Target, a Lar family restriction alleviation protein from Lachnospiraceae: MEKWLDNLKKISNGRKAGKCPFCNGVNTDYKCTIVVPESRLGYMNIWCNDCKKAFHVSRMQVPEDMKTDGEIPKDIKY

Starting design, an 84-residue minibinder: MSKKEIIELMLKKVEEFIENGKAITAEEFDELAAEFQKHDPKKTTFAVGFSKEMAEEAKEMLEEALENPDEPQILVVFDPDAPQ

This is the structural model for those sequences.
Amino acid sequence: MEKWLDNLKKISNGRKAGKCPFCNGVNTDYKCTIVVPESRLGYMNIWCNDCKKAFHVSRMQVPEDMKTDGEIPKDIKY
Amino acid sequence: MSKKEIIELMLKKVEEFIENGKAITAEEFDELAAEFQKHDPKKTTFAVGFSKEMAEEAKEMLEEALENPDEPQILVVFDPDAPQ
Repeated sequence: MEKWLDNLKKISNGRKAGKCPFCNGVNTDYKCTIVVPESRLGYMNIWCNDCKKAFHVSRMQVPEDMKTDGEIPKDIKY
Repeated sequence: MSKKEIIELMLKKVEEFIENGKAITAEEFDELAAEFQKHDPKKTTFAVGFSKEMAEEAKEMLEEALENPDEPQILVVFDPDAPQ
């Protein structure tokens, strides 16, 4: 988490995953998954497509404009 | 409930985790997150399962948020059910 903290800030403030804290690449992405539709409670994954490092946010309330579509790569590592 | 009061409650939950390992419950998180979203619907709070070191960082973020409650905020609290 300490390495991904800036990425969480950037997603919360600007909807961009930001720079990978391990390889410094910008080829990063995120996806939210809504579990409880009425409250929009769910979780999020953040990853780097270059080094395949990833981070899991186990519980959040998903704002309406955060990305909820797309696919999480199968080869990412937490 | 004011934005400041919400942040203070979240800070208390992080401090309880640092001091005695007691994490916020899912119900407590859901209530605080819903109240925070009323004030800042484009922002979110994250619950993550992390080490004590990460809880110290979350504490620092919440303390900064108390000093600047009108700025965009990210709030992170510890979730006992999340994988470590």

The site combined a target helix, bearing Leu5, Leu8, Lys9, Ser12 and Asn13, with a strand running from Phe55 to Gln61. The binder's first strand paired with target Ser58 and Arg59 through backbone hydrogen bonds, while binder Phe46 lay between the target's helix and strand. Nothing was measured in a lab: the structures were predicted, and every effect was judged from the computed interface.

## Mutant 1: E57M

Glu57, in the binder's third helix, rested against target Leu5. Swapping it for methionine left predicted binding unchanged. Met57 reached target Glu2 as well as Leu5, but binder Asp79 lost its hydrogen bond to target Ser58. The swap was not kept.

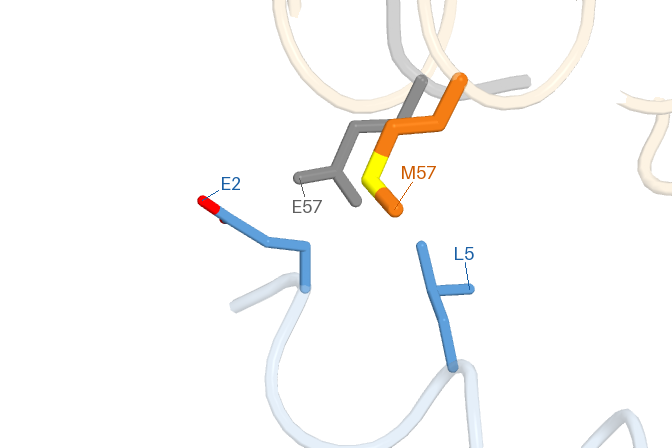
E57M beside target Glu2 and Leu5, with the old side chain gray, the new one orange and target residues blue. In every panel, a dashed line is a polar contact in that particular model; the discussion ignores those that don't recur across predictions.

## Mutant 2: A33I, A34I, Q73L

Ala33 and Ala34, in the binder's second helix, grazed target Gln61, and loop residue Gln73 grazed target Ser12 and Asn13. The mutant matched the starting design in silico and was set aside. Ile33 met target Arg59 and Met60, Ile34 met Leu41, and Leu73 found no lasting partner. Contacts lost by binder Val48, Ile74 and Asp79 may have offset the added packing.

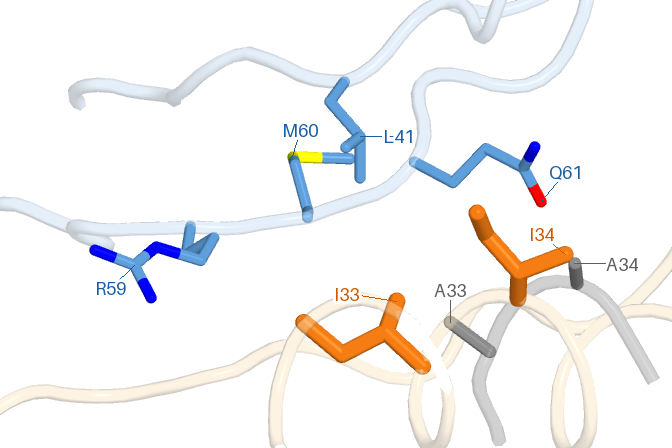
A33I and A34I with target Leu41, Arg59, Met60 and Gln61.

## Mutant 3: K42N

Binder loop residue Lys42 made a backbone hydrogen bond to target Arg15. With asparagine, predicted binding was unchanged, and the starting design stayed. The bond persisted, probably because it did not depend on the lysine side chain.

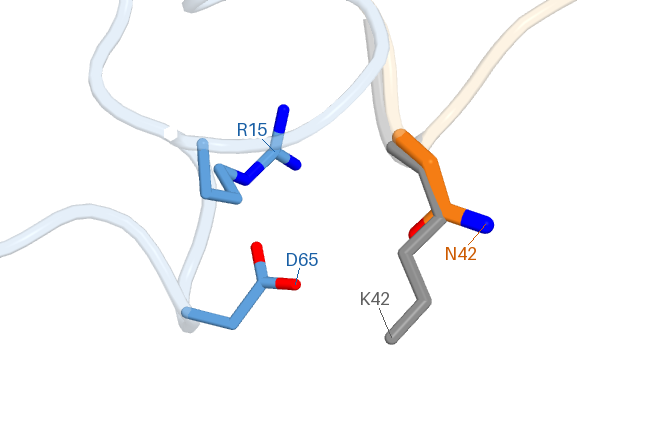
K42N with target Arg15 and Asp65.

## Mutant 4: T44I, F46I

Binder Thr44 touched target Met60 and Pro63 and hydrogen-bonded to the Gln61 backbone, while Phe46 nestled among target Leu8, Ser12, Met44, Val57 and Met60. Predicted binding held level, and neither swap was kept. Ile44 gave up the hydrogen bond but added target Ser12 and Met66, whereas the smaller Ile46 retained only Leu8 and Val57. Gains at one position may have covered losses at the other.

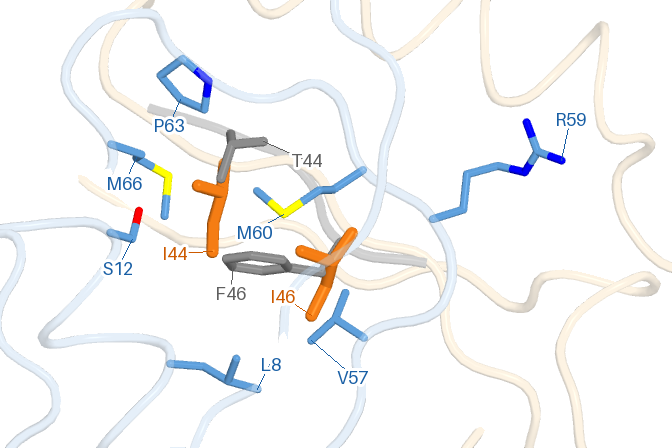
T44I and F46I with target Leu8, Ser12, Val57, Met60, Pro63 and Met66.

## Mutant 5: M54A

Met54, in the binder's third helix, lay against target Met1. Trimming it made no real difference to predicted binding, and the swap was dropped. Ala54 only brushed target Met1 and Glu2, suggesting that the methionine's contact had contributed little.

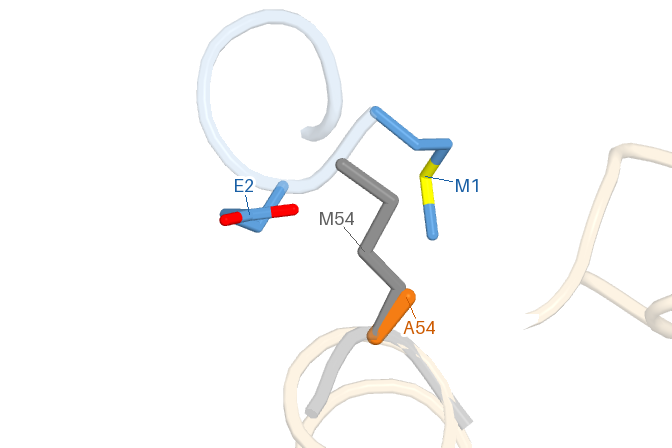
M54A with target Met1 and Glu2.

## Mutant 6: K42N, F46I, Q73L

These swaps replaced binder Lys42, bonded to target Arg15; Phe46, between the target's helix and strand; and Gln73, near target Ser12 and Asn13. The mutant underperformed the starting design in silico and was discarded. It could not be placed reliably on the target, so no contacts explained the drop. Each swap had been tolerated before, hinting that the cost depended on the combination.

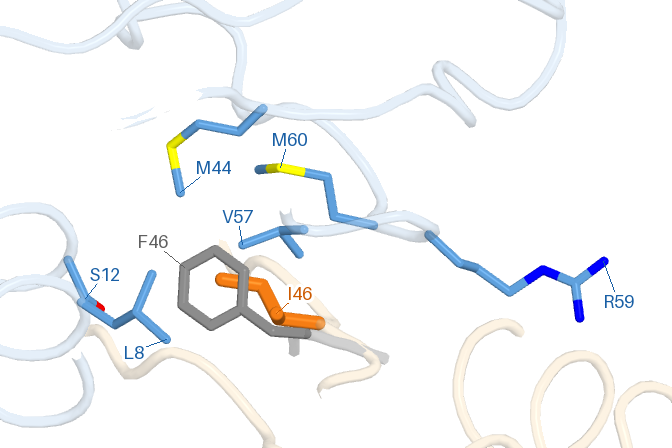
F46I with target Leu8, Ser12, Met44, Val57, Arg59 and Met60.

## Mutant 7: A33L, M54Q

Binder Ala33 skimmed target Gln61, and Met54 touched target Met1. Predicted binding was reduced, so the starting design remained. The modelled placement was again uncertain, and neither the bulkier Leu33 nor the polar Gln54 could be singled out as the cause.

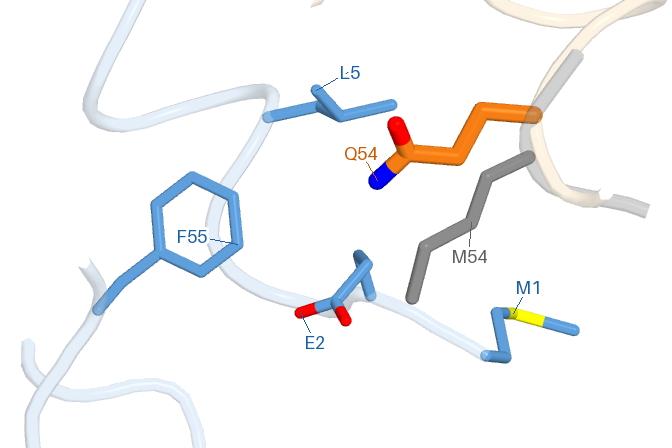
M54Q with target Met1, Glu2, Leu5 and Phe55.

## Mutant 8: A26L

Ala26, in the binder's second helix, scarcely reached target Arg59. The mutant performed about as well as the start in silico and was not kept. Leu26 did lean on Arg59, but several binder residues already met that arginine, perhaps leaving little to gain.

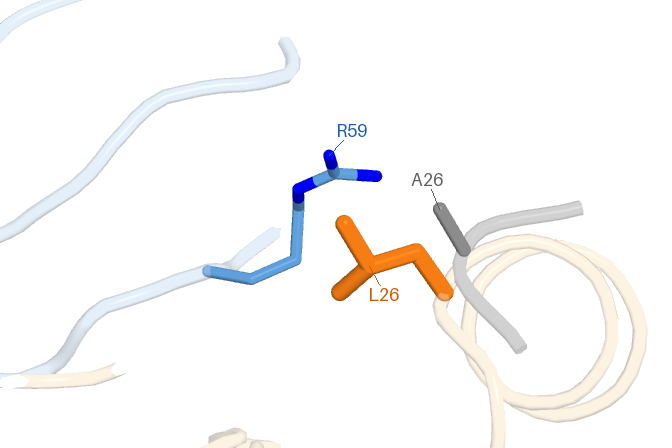
A26L with target Arg59.

## Mutant 9: A34I, K42N, F78R

Binder Ala34 grazed target Gln61, Lys42 bonded to target Arg15, and Phe78, in the second strand, had no consistent target contact. Together the swaps improved predicted binding, making this the best design so far. Ile34 settled against target Ser39, Asn42 preserved the backbone bond, and Arg78 also lacked a steady partner. Since K42N alone had been neutral, the gain probably involved A34I, F78R or the combination.

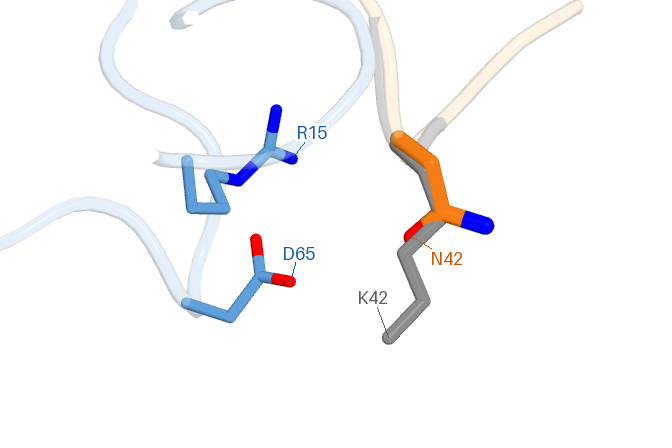
K42N with target Arg15 and Asp65.

## Mutant 10: T45V, A47G

Binder Thr45 lightly touched target Arg59, Met60 and Gln61. Ala47, in the first strand, paired with the backbone of target Ser58 and Arg59 and also rested on Arg59. The mutant outperformed mutant 9 in silico, and both swaps were carried forward. Val45 remained peripheral, and Gly47 kept the hydrogen bonds without the packing. Binder Asp79 gained a salt bridge to target Arg59, possibly because removing the methyl group gave the arginine room, although neither swap was tested alone.

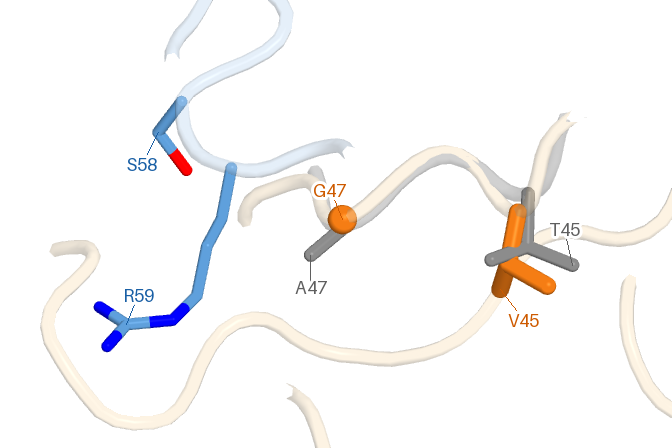
A47G and T45V with target Ser58 and Arg59.

## Mutant 11: E57V

In the best design so far, binder Glu57 touched target Met1 and hydrogen-bonded to the backbone of Met1 and Glu2. Valine left predicted binding unchanged and was not adopted. It merely brushed target Leu5, so those bonds to the end of the target chain appeared dispensable.

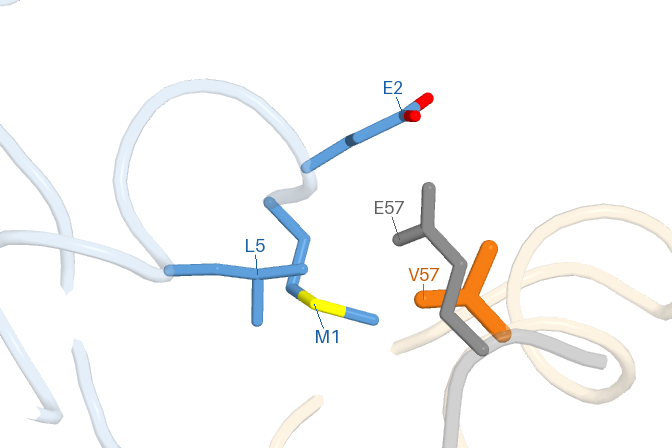
E57V with target Met1, Glu2 and Leu5.

## Mutant 12: N42E

Binder Asn42 held the backbone bond to target Arg15. Glutamate reduced predicted binding, so asparagine stayed. The bond survived, though neighboring Lys43 lost contact with target Ser12. Because lysine and asparagine had both been tolerated, the negative charge was a plausible cause, perhaps through repulsion from target Asp65.

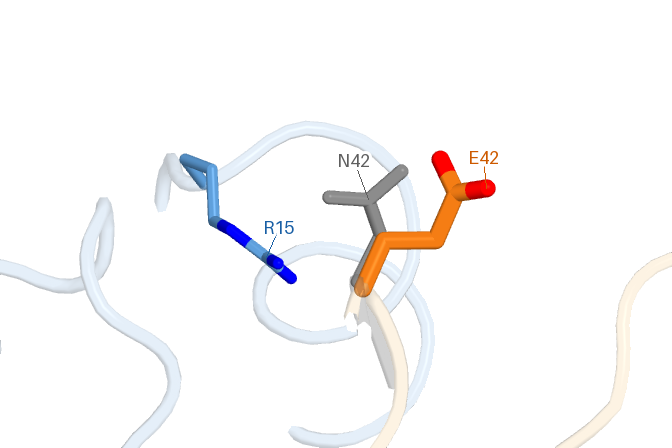
N42E with target Arg15.

## Mutant 13: Q73E

Binder Gln73 made only glancing contact with target Ser12 and Asn13. Predicted binding improved over mutant 10, and this became the best design so far. Glu73 lay along target Lys9, formed a salt bridge with it and made a backbone hydrogen bond to Asn13. Glutamate is about the size of glutamine, so charge pairing was the likely benefit.

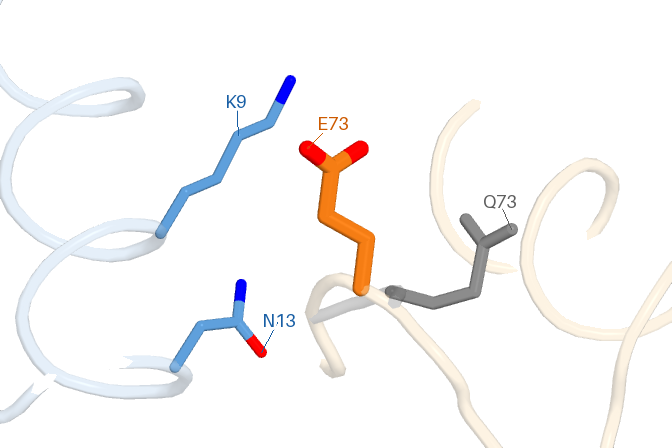
Q73E with target Lys9 and Asn13.

## Mutant 14: F46I, D79S, D81T

Binder Phe46 filled its largely hydrophobic pocket, while loop residues Asp79 and Asp81 formed salt bridges with target Arg59, and Asp79 also bonded to Ser58. Predicted binding was sharply reduced, and the swaps were discarded. Ile46 lost target Ser12 and Met44, Ser79 hardly reached Ser58, and Thr81 offered Arg59 only a backbone hydrogen bond. The bridge from binder Glu73 to target Lys9 also vanished. Lost charge pairs and a less filled pocket probably shared the blame.

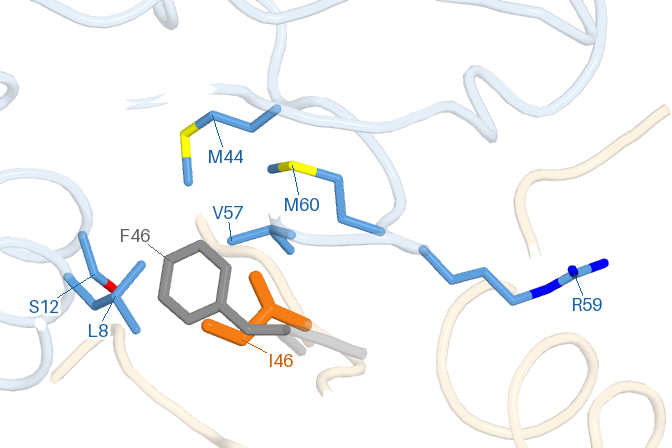
F46I with target Leu8, Ser12, Met44, Val57, Arg59 and Met60.

## Mutant 15: M54L

Binder Met54 still rested on target Met1. The leucine mutant outperformed mutant 13 in silico and replaced it as the best design so far. Leu54 sat against target Glu2, while binder Glu57 gained a hydrogen bond to the Glu2 backbone and contact with Leu5. As alanine had been neutral here in the starting design, leucine's branched shape may have helped by seating the third helix better.

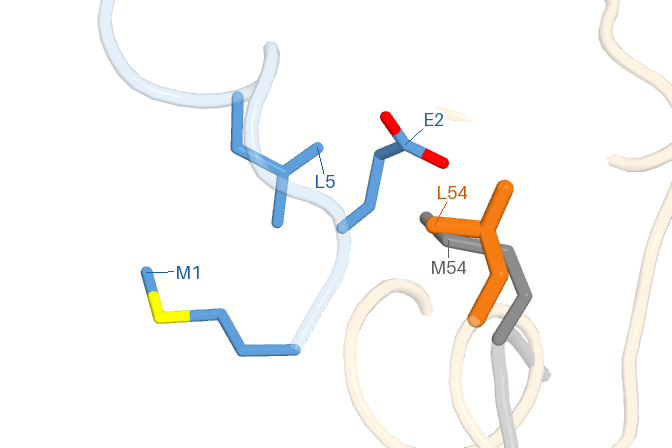
M54L with target Met1, Glu2 and Leu5.

## Mutant 16: N42K, T44I, E73Q

Binder Asn42 bonded to target Arg15, Thr44 to the backbone of target Gln61, and Glu73 to target Lys9 and Asn13. This mutant underperformed by a wide margin in silico and was dropped. Lys42 kept its bond, Ile44 traded its hydrogen bond for wider packing, and Gln73 lost both the salt bridge and the hydrogen bond. Binder Phe46 also slipped off target Met60. Undoing Q73E likely explained part of the loss, but the swaps' shares could not be separated.

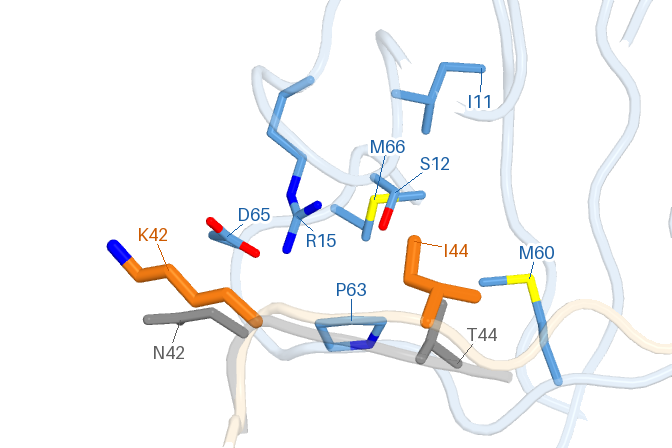
T44I and N42K with target Ser12, Arg15, Met60, Pro63, Asp65 and Met66.

## The resulting design

Mutant 15 was the best overall, with predicted binding greatly improved over the start. It carried A34I, K42N, T45V, A47G, M54L, Q73E and F78R.

Its sequence: MSKKEIIELMLKKVEEFIENGKAITAEEFDELAIEFQKHDPNKTVFGVGFSKELAEEAKEMLEEALENPDEPEILVVRDPDAPQ

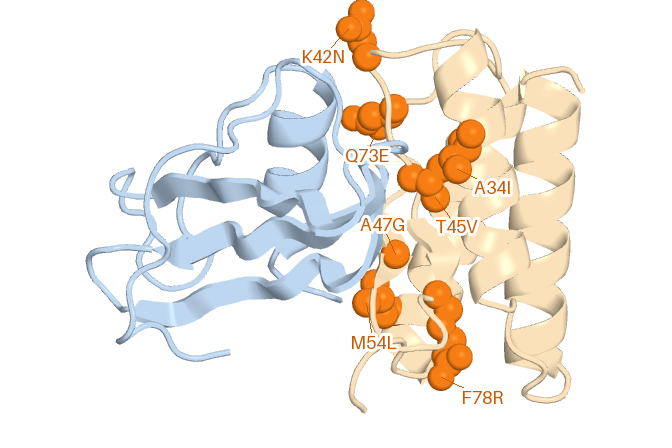
The whole final complex, with the target pale blue, the binder pale orange and side chains that differ from the start as orange spheres.

## What the target wanted from a binder

The predictions favored a binder strand paired with target Ser58 and Arg59, with a small residue at binder position 47. Beside it, the best design kept aromatic Phe46 against target Met44, Val57 and Met60, hydrophobic Val48 against Phe55 and Val57, and Thr44 bonded to the Gln61 backbone. Around this core, the predictions favored acidic side chains facing the target's positive charges: Glu73 for target Lys9, and Asp30, Asp79 and Asp81 for target Arg59. Leucine was preferred at binder position 54, while Ile34, Val45, Gly47 and Arg78 were supported only as parts of combinations.

The predictions argued against glutamate at binder position 42 and against combinations that removed the salt bridges. Shrinking Phe46 looked risky, though it was never tested alone. Extra hydrophobic contact at binder positions 26, 33 and 57 brought no predicted gain.